Mutations in a minibinder directed at a Marinobacter antitoxin

The target was an MbcA/ParS/Xre antitoxin family protein from Marinobacter. Its site was a largely helical surface of mixed nonpolar and charged residues. All structures and outcomes described here were computed, and none was measured in an experiment.

Target sequence: MARQNQTAIQSVPTADDSQIHTAIPVVLNILDKWQCTEEEKRALLGQLPRSSFYRLQKTPQSVRVTVDLADRLAYLLNIHAGLRLILSDPESVYGWVRRPNDHVWFRGRSAMEIMASGRMEDLIDVFRHIDAARGGWW

Starting sequence of the 69-residue binder: VLFDFDASDDESLEFIRRYFKIFEDIIREFGFDFDDDGDSEEIRKIVRAFLKFLLRLPRRYRKFLRRRR

Co-folded model of the target and the binder:
């Protein structure tokens, strides 16, 4: 029991840690609205082993939040928030990630196909695309 | 850019206000520790903490991108 509290990764627990754990269920709900499979969710969250993913769903407060997981949660939240910023229709907001995209960067792939690689670079690149699209709507 | 804010810039302040509202709506929709009639100030505290966390993401992002250059 004490072993979990002695890791250097969580040597300074704060309200930020509490808010990261609050973000986990919010992101999981977003992924459900994106109709992600379990395999897709695990890939998006850093290729989590099935047991680690199950713990994340059932007892998110028991999960050690690594820098990688925190960053992925933040990018997924910002991808969704960015879609809400540029799209007005809820169906489009939640459907966009699965819709094939003819933009030259996507080359007919959906954002989900790209992000399902599990690489951080692919999450960042999808976010950058959404962020760039924001600049064109004013 | 989404995360490159200057608080003295009117355009950046308007963007932060809109982003704050969006995160408030997300938390209200998917939050499971809140009563919907409940505590709007508590929701605002959480959104402010999330926004501060998310605004710090560009620094991590910039460091990550230097590797790609």
């Amino acid at each position: 029991m004490a072993r979990q509290n002695q890791t250097a990764i969580q040597s300074v627990p704060t309200a930020d840690d509490s808010q990261i754990h609050t973000a986990i269920p919010v992101v999981l709900n977003i992924l459900d609205k994106w109709q992600c499979t379990e395999e897709e969710k695990r890939a998006l969250l850093g290729q989590l082993p099935r047991s680690s993913f199950y713990r994340l769903q059932k007892t998110p407060q028991s999960v050690r939040v690594t820098v990688d997981l925190a960053d992925r949660l933040a990018y997924l939240l910002n991808i969704h928030a960015g879609l809400r910023l540029i799209l007005s229709d809820p169906e489009s907001v939640y459907g966009w990630v699965r819709r094939p995209n003819d933009h030259v960067w996507f080359r007919g792939r959906s954002a989900m196909e790209i992000m399902a690689s599990g690489r951080m670079e692919d999450l960042i690149d999808v976010f950058r695309h959404i962020d760039a699209a924001r600049g064109g709507w004013w | 850019v989404l995360f490159d804010f200057d608080a003295s810039d009117d355009e950046s302040l308007e963007f932060i206000r809109r982003y704050f509202k969006i995160f408030e709506d997300i938390i209200r929709e998917f939050g499971f520790d809140f009563d919907d009639d409940g505590d709007s100030e508590e929701i605002r505290k959480i959104v402010r903490a999330f926004l501060k966390f998310l605004l710090r993401l560009p620094r991590r992002y910039r460091k990550f991108l230097r590797r790609r250059r």

The binder met the target mainly through two helices. Each design was made from the best one so far, called the working design. Residues belong to the binder unless marked as the target's.

The first design carried E11→K/Y61→W. E11, in helix 1, grazed target W138, while Y61, in helix 2, lay against target Y75, I124 and R128, hydrogen-bonding to the arginine. The pair neither helped nor hurt predicted binding and was set aside. Neither new residue kept a steady contact, and the contacts did not explain why this cost nothing.

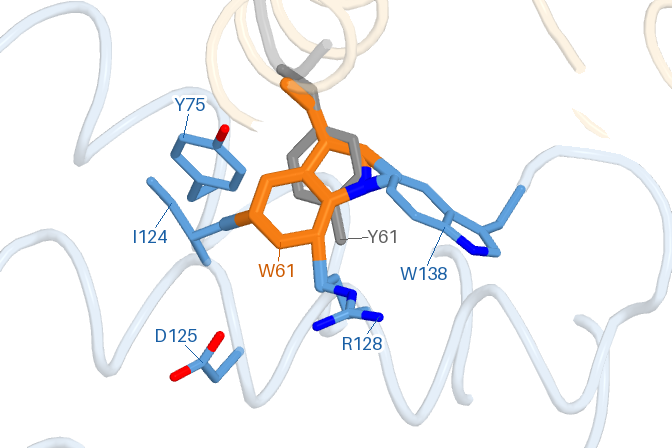
Y61→W is shown with the old side chain in gray, the new one in orange, and target Y75, I124, D125, R128 and W138 in blue. Each close-up shows one of several predicted models, with close polar atoms joined by dashes; the description keeps to bonds found in a majority of the models.

In I27→F/K63→A, the helix 1 isoleucine had only brushed target V26, and the helix 2 lysine had no steady partner. By the model's reckoning this was a stronger binder, and it became the working design. F27 packed against target A23, V26 and L77, while A63 made no lasting contact. The larger ring probably filled this nonpolar patch better, although the two mutations were not separated.

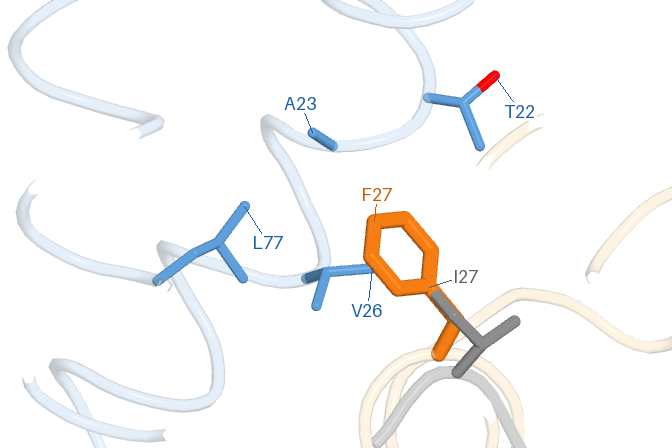
I27→F is shown with target T22, A23, V26 and L77.

F27→D replaced that ring, which lay on target A23, V26 and L77. The modelled association deteriorated sharply, and F27 was retained. The binder could no longer be placed with confidence, plausibly because burying a carboxylate among nonpolar side chains is costly.

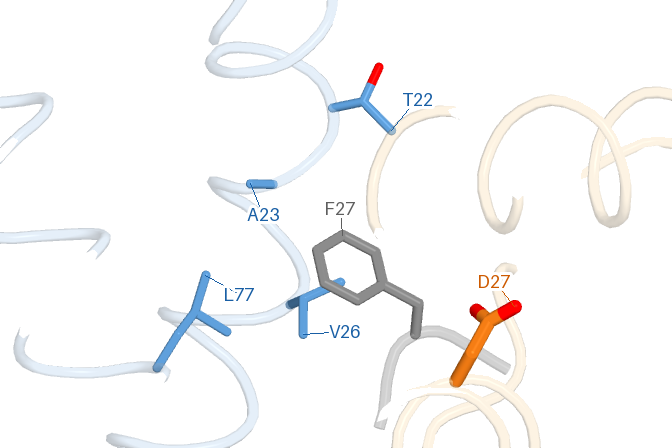
F27→D is shown with target T22, A23, V26 and L77.

A7→D/L57→N changed a loop alanine without steady contacts and a helix 2 leucine resting on target A74 and Y75. The pair hurt predicted binding and was dropped. Neither new residue engaged the target, and the binder shifted. Loss of the leucine's hydrophobic packing was the likelier cause.

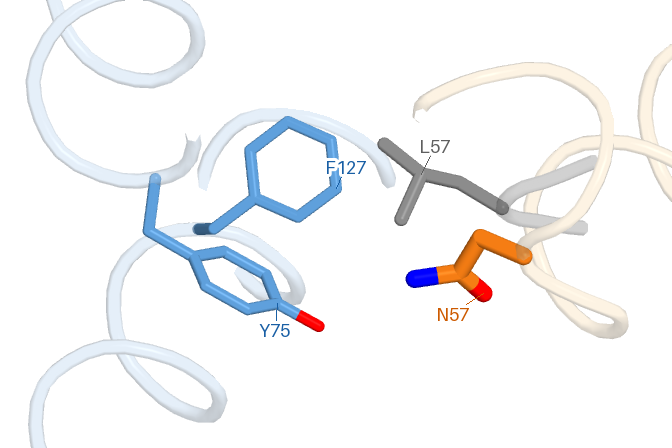
L57→N is shown with target Y75 and F127, the old binder overlaid on the new pose.

P58→R replaced a helix 2 proline that had no steady target contact. The variant was computed to bind more strongly and became the working design. R58 hydrogen-bonded to the backbone of target W137 and lay against target W138, which Y19 now also engaged. The long arginine apparently helped secure the target's C-terminal tail, though removing a helical proline may also have contributed.

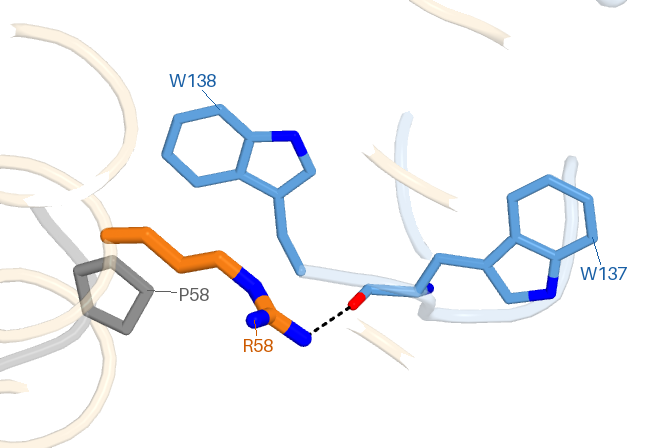
P58→R is shown with target W137 and W138.

E11→I/E29→K altered two helix 1 glutamates, the first now without a steady partner and the second salt-bridged to target R84. The predicted association weakened greatly, and neither mutation was kept. I11 reached target W137, but K29 held no contact. Putting a positive charge near the target's arginine, in place of a salt bridge, probably accounted for much of the loss.

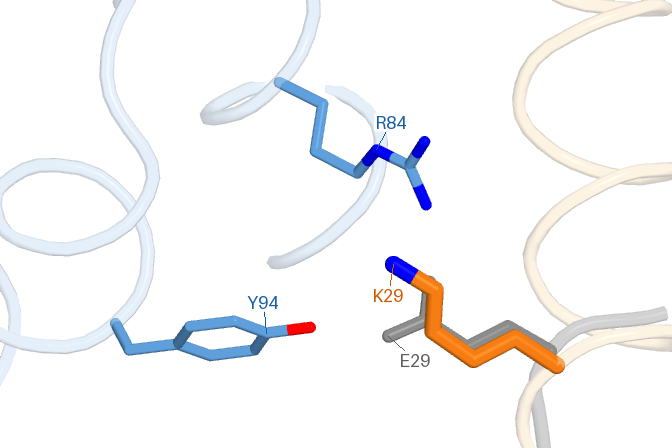
E29→K is shown with target R84 and Y94.

F32→Y/F50→R changed a loop residue touching target P25 and a helix 2 residue set among target Q19, I20, A74 and L77. The pair severely hurt computed binding and was discarded. Y32 met target T22 and V26, whereas R50 retained only target L77. A charged side chain likely suited this mostly nonpolar pocket poorly.

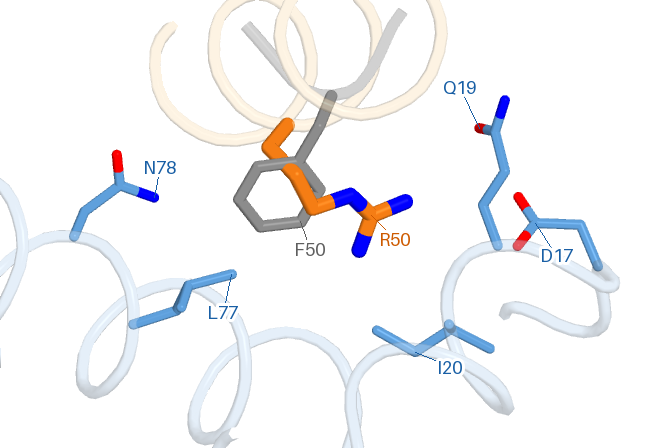
F50→R is shown with target D17, Q19, I20, L77 and N78, the old binder overlaid on the new pose.

E14→D/F50→E replaced the same phenylalanine together with a helix 1 glutamate lacking steady contacts. The model judged this a weaker binder than the working design, which stood. E50 kept only target L77, the binder moved, and Y19 lost target W138. The pocket thus appeared to disfavor either charge, although neither was tested alone.

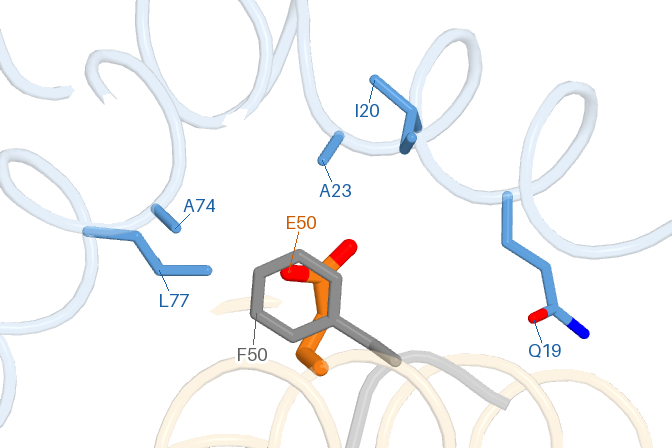
F50→E is shown with target Q19, I20, A23, A74 and L77.

R62→F removed a helix 2 arginine that hydrogen-bonded to the backbone of target W137 and W138 and leaned on the latter. The modelled association deteriorated, so R62 stayed. F62 only skimmed target W138, and the pose changed, presumably because phenylalanine's side chain cannot donate those hydrogen bonds.

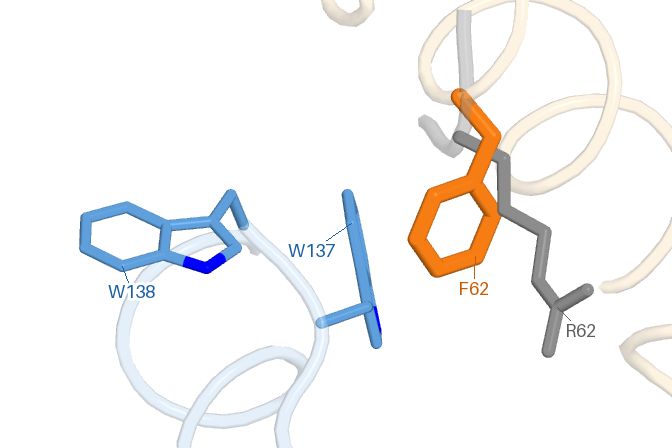
R62→F is shown with target W137 and W138, the old binder overlaid on the new pose.

A7→D/E14→R changed a loop position and a helix 1 position, neither in steady contact with the target. The pair helped predicted binding and was carried forward. Both new residues also lacked partners, although S12 gained target W137 and F27 gained target T22. No direct contact explained the improvement or singled out either mutation.

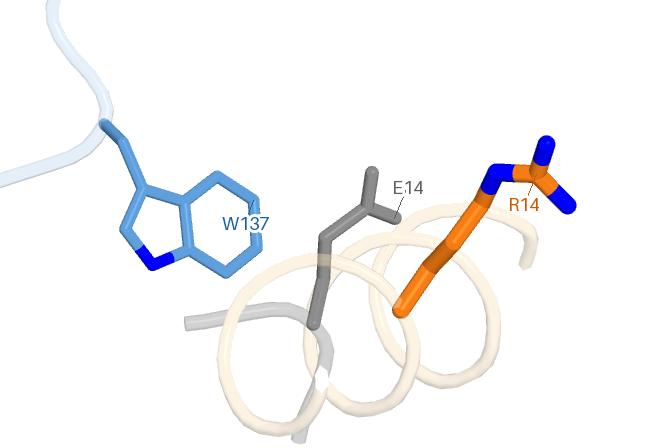
E14→R is shown with target W137.

E11→L/F23→S, in helix 1, replaced the unengaged glutamate and a ring lying on target L77 and A81. By the model's estimate the variant bound far more weakly, and it was not kept. L11 found no partner, and S23 scarcely reached target A81. The small polar serine probably left a hydrophobic gap.

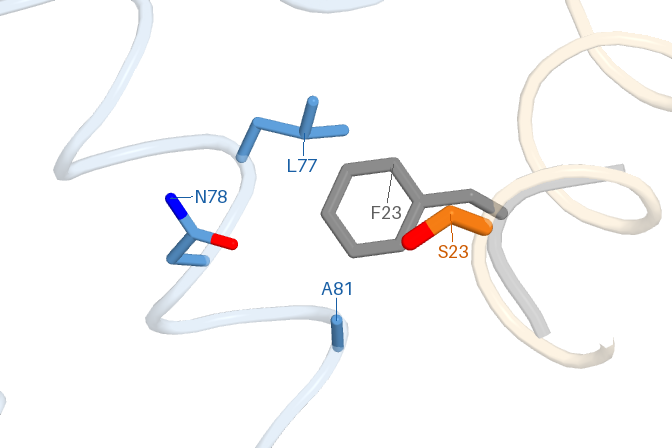
F23→S is shown with target L77, N78 and A81.

A49→E/L57→N changed two helix 2 residues, the alanine touching target Q19 and the leucine now touching target D71 and Y75. The computed association fell off steeply, and the working design was unchanged. E49 still met target Q19, but N57 only grazed target D71. This again suggested a need for leucine's packing, with E49 possibly adding to the cost.

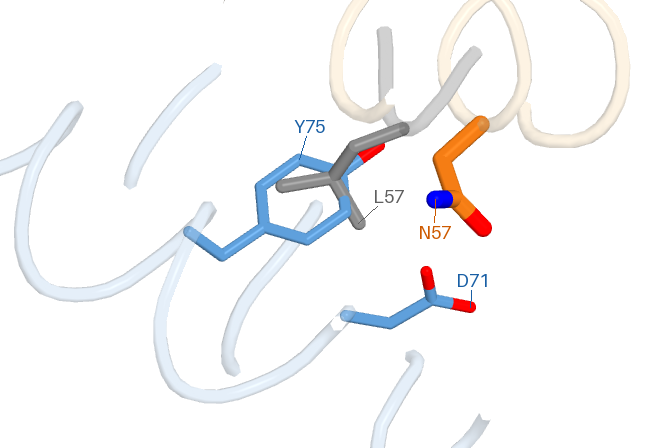
L57→N is shown with target D71 and Y75, the old binder overlaid on the new pose.

In S12→G/F64→L, the helix 1 serine had touched target W137, and the helix 2 phenylalanine target E121 and I124. Predicted binding was about the same, and the pair was not adopted. G12 lost its contact, while L64 remained on target I124, which may have been packing enough.

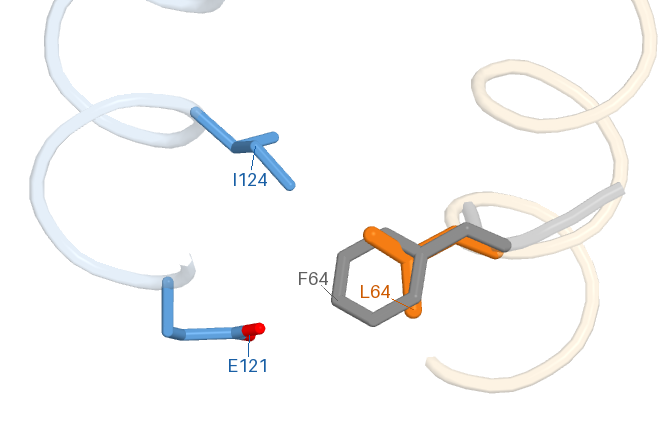
F64→L is shown with target E121 and I124.

Y19→N/K52→I replaced a helix 1 tyrosine, hydrogen-bonded to target N78 and lying against target A81, L85 and W138, and an unengaged helix 2 lysine. The model rated the variant a stronger binder, and it became the working design. N19 and R18 touched target W137, F23 and L54 gained target N78, and I52 had no steady contact. A smaller residue at 19 may have let its neighbors settle closer, but neither mutation was isolated.

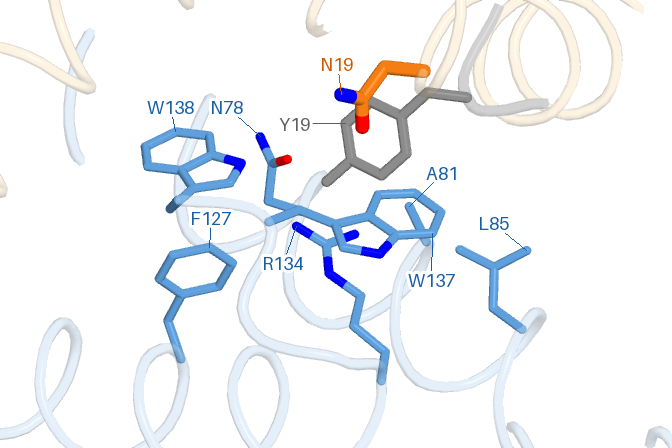
Y19→N is shown with target N78, A81, L85, F127, R134, W137 and W138.

F50→V/F64→T removed two helix 2 rings, one on target A74 and L77, the other on target E121 and I124. The predicted association weakened, and both phenylalanines were retained. V50 made only glancing contact with target Q19, T22 and L77, and T64 had no steady partner. Both side chains were probably too short to preserve the packing.

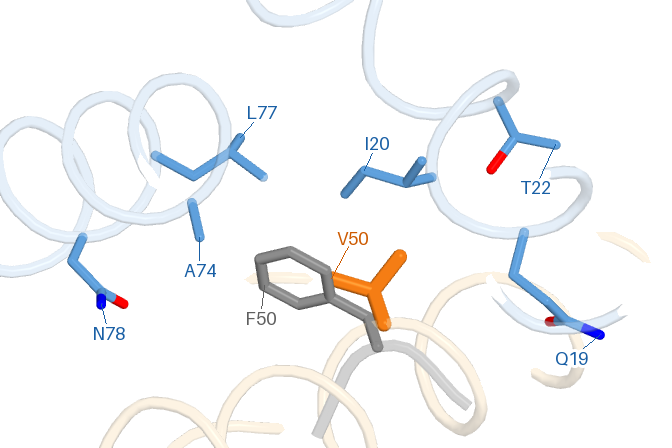
F50→V is shown with target Q19, I20, T22, A74, L77 and N78.

F64→W enlarged the ring resting on target E121 and I124. It neither helped nor hurt modelled binding and was not carried forward. W64 kept the same partners, suggesting that extra bulk had little to gain there.

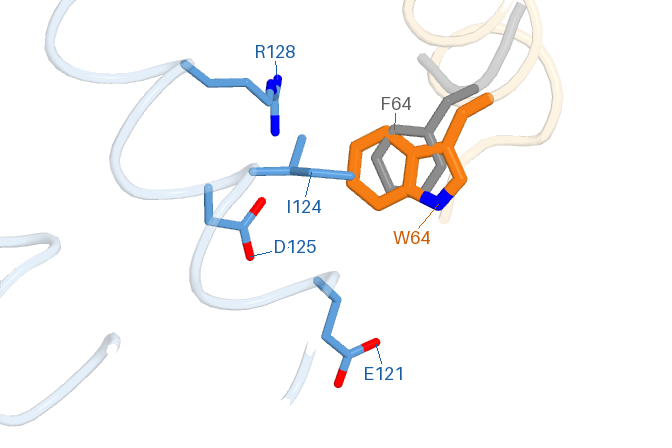
F64→W is shown with target E121, I124, D125 and R128.

The best design overall carried A7→D/E14→R/Y19→N/I27→F/K52→I/P58→R/K63→A. Its interface was modelled with confidence, and it was predicted to bind far better than the starting design.

Final sequence: VLFDFDDSDDESLRFIRRNFKIFEDIFREFGFDFDDDGDSEEIRKIVRAFLIFLLRLRRRYRAFLRRRR

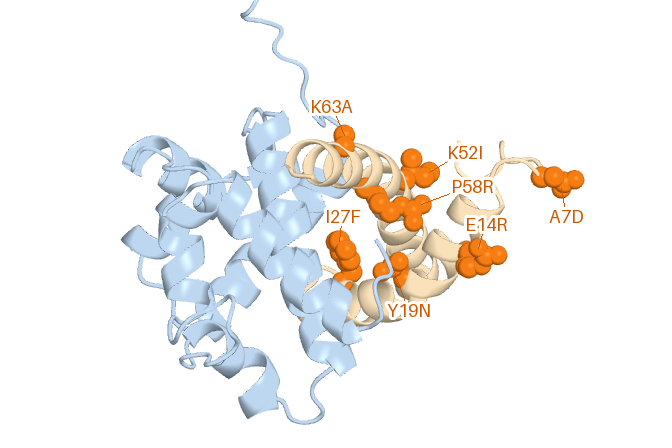
The final complex is shown with the target in pale blue, the binder in pale orange, and side chains that differ from the start as orange spheres.

For this target, the predictions favored a core of large hydrophobic side chains: F23 on target L77 and A81, F27 on target A23, V26 and L77, F50 on target A74 and L77, and L57 on target Y75. I22, I26, F30 and F53 extended this surface but were never varied. Around the core, the favored designs had glutamate at 29, opposite target R84, and arginines at 58 and 62, beside the target's tryptophan tail. Position 64 accepted leucine, phenylalanine or tryptophan, and neither 19 nor 61 required tyrosine.

The predictions argued against charge at 27 or 50, smaller or polar residues at 23, 50 or 57, charge reversal at 29, and loss of the hydrogen-bond donor at 62. The evidence was most direct for positions 27, 58, 62 and 64, which were each mutated alone, while the other preferences were inferred from paired mutations.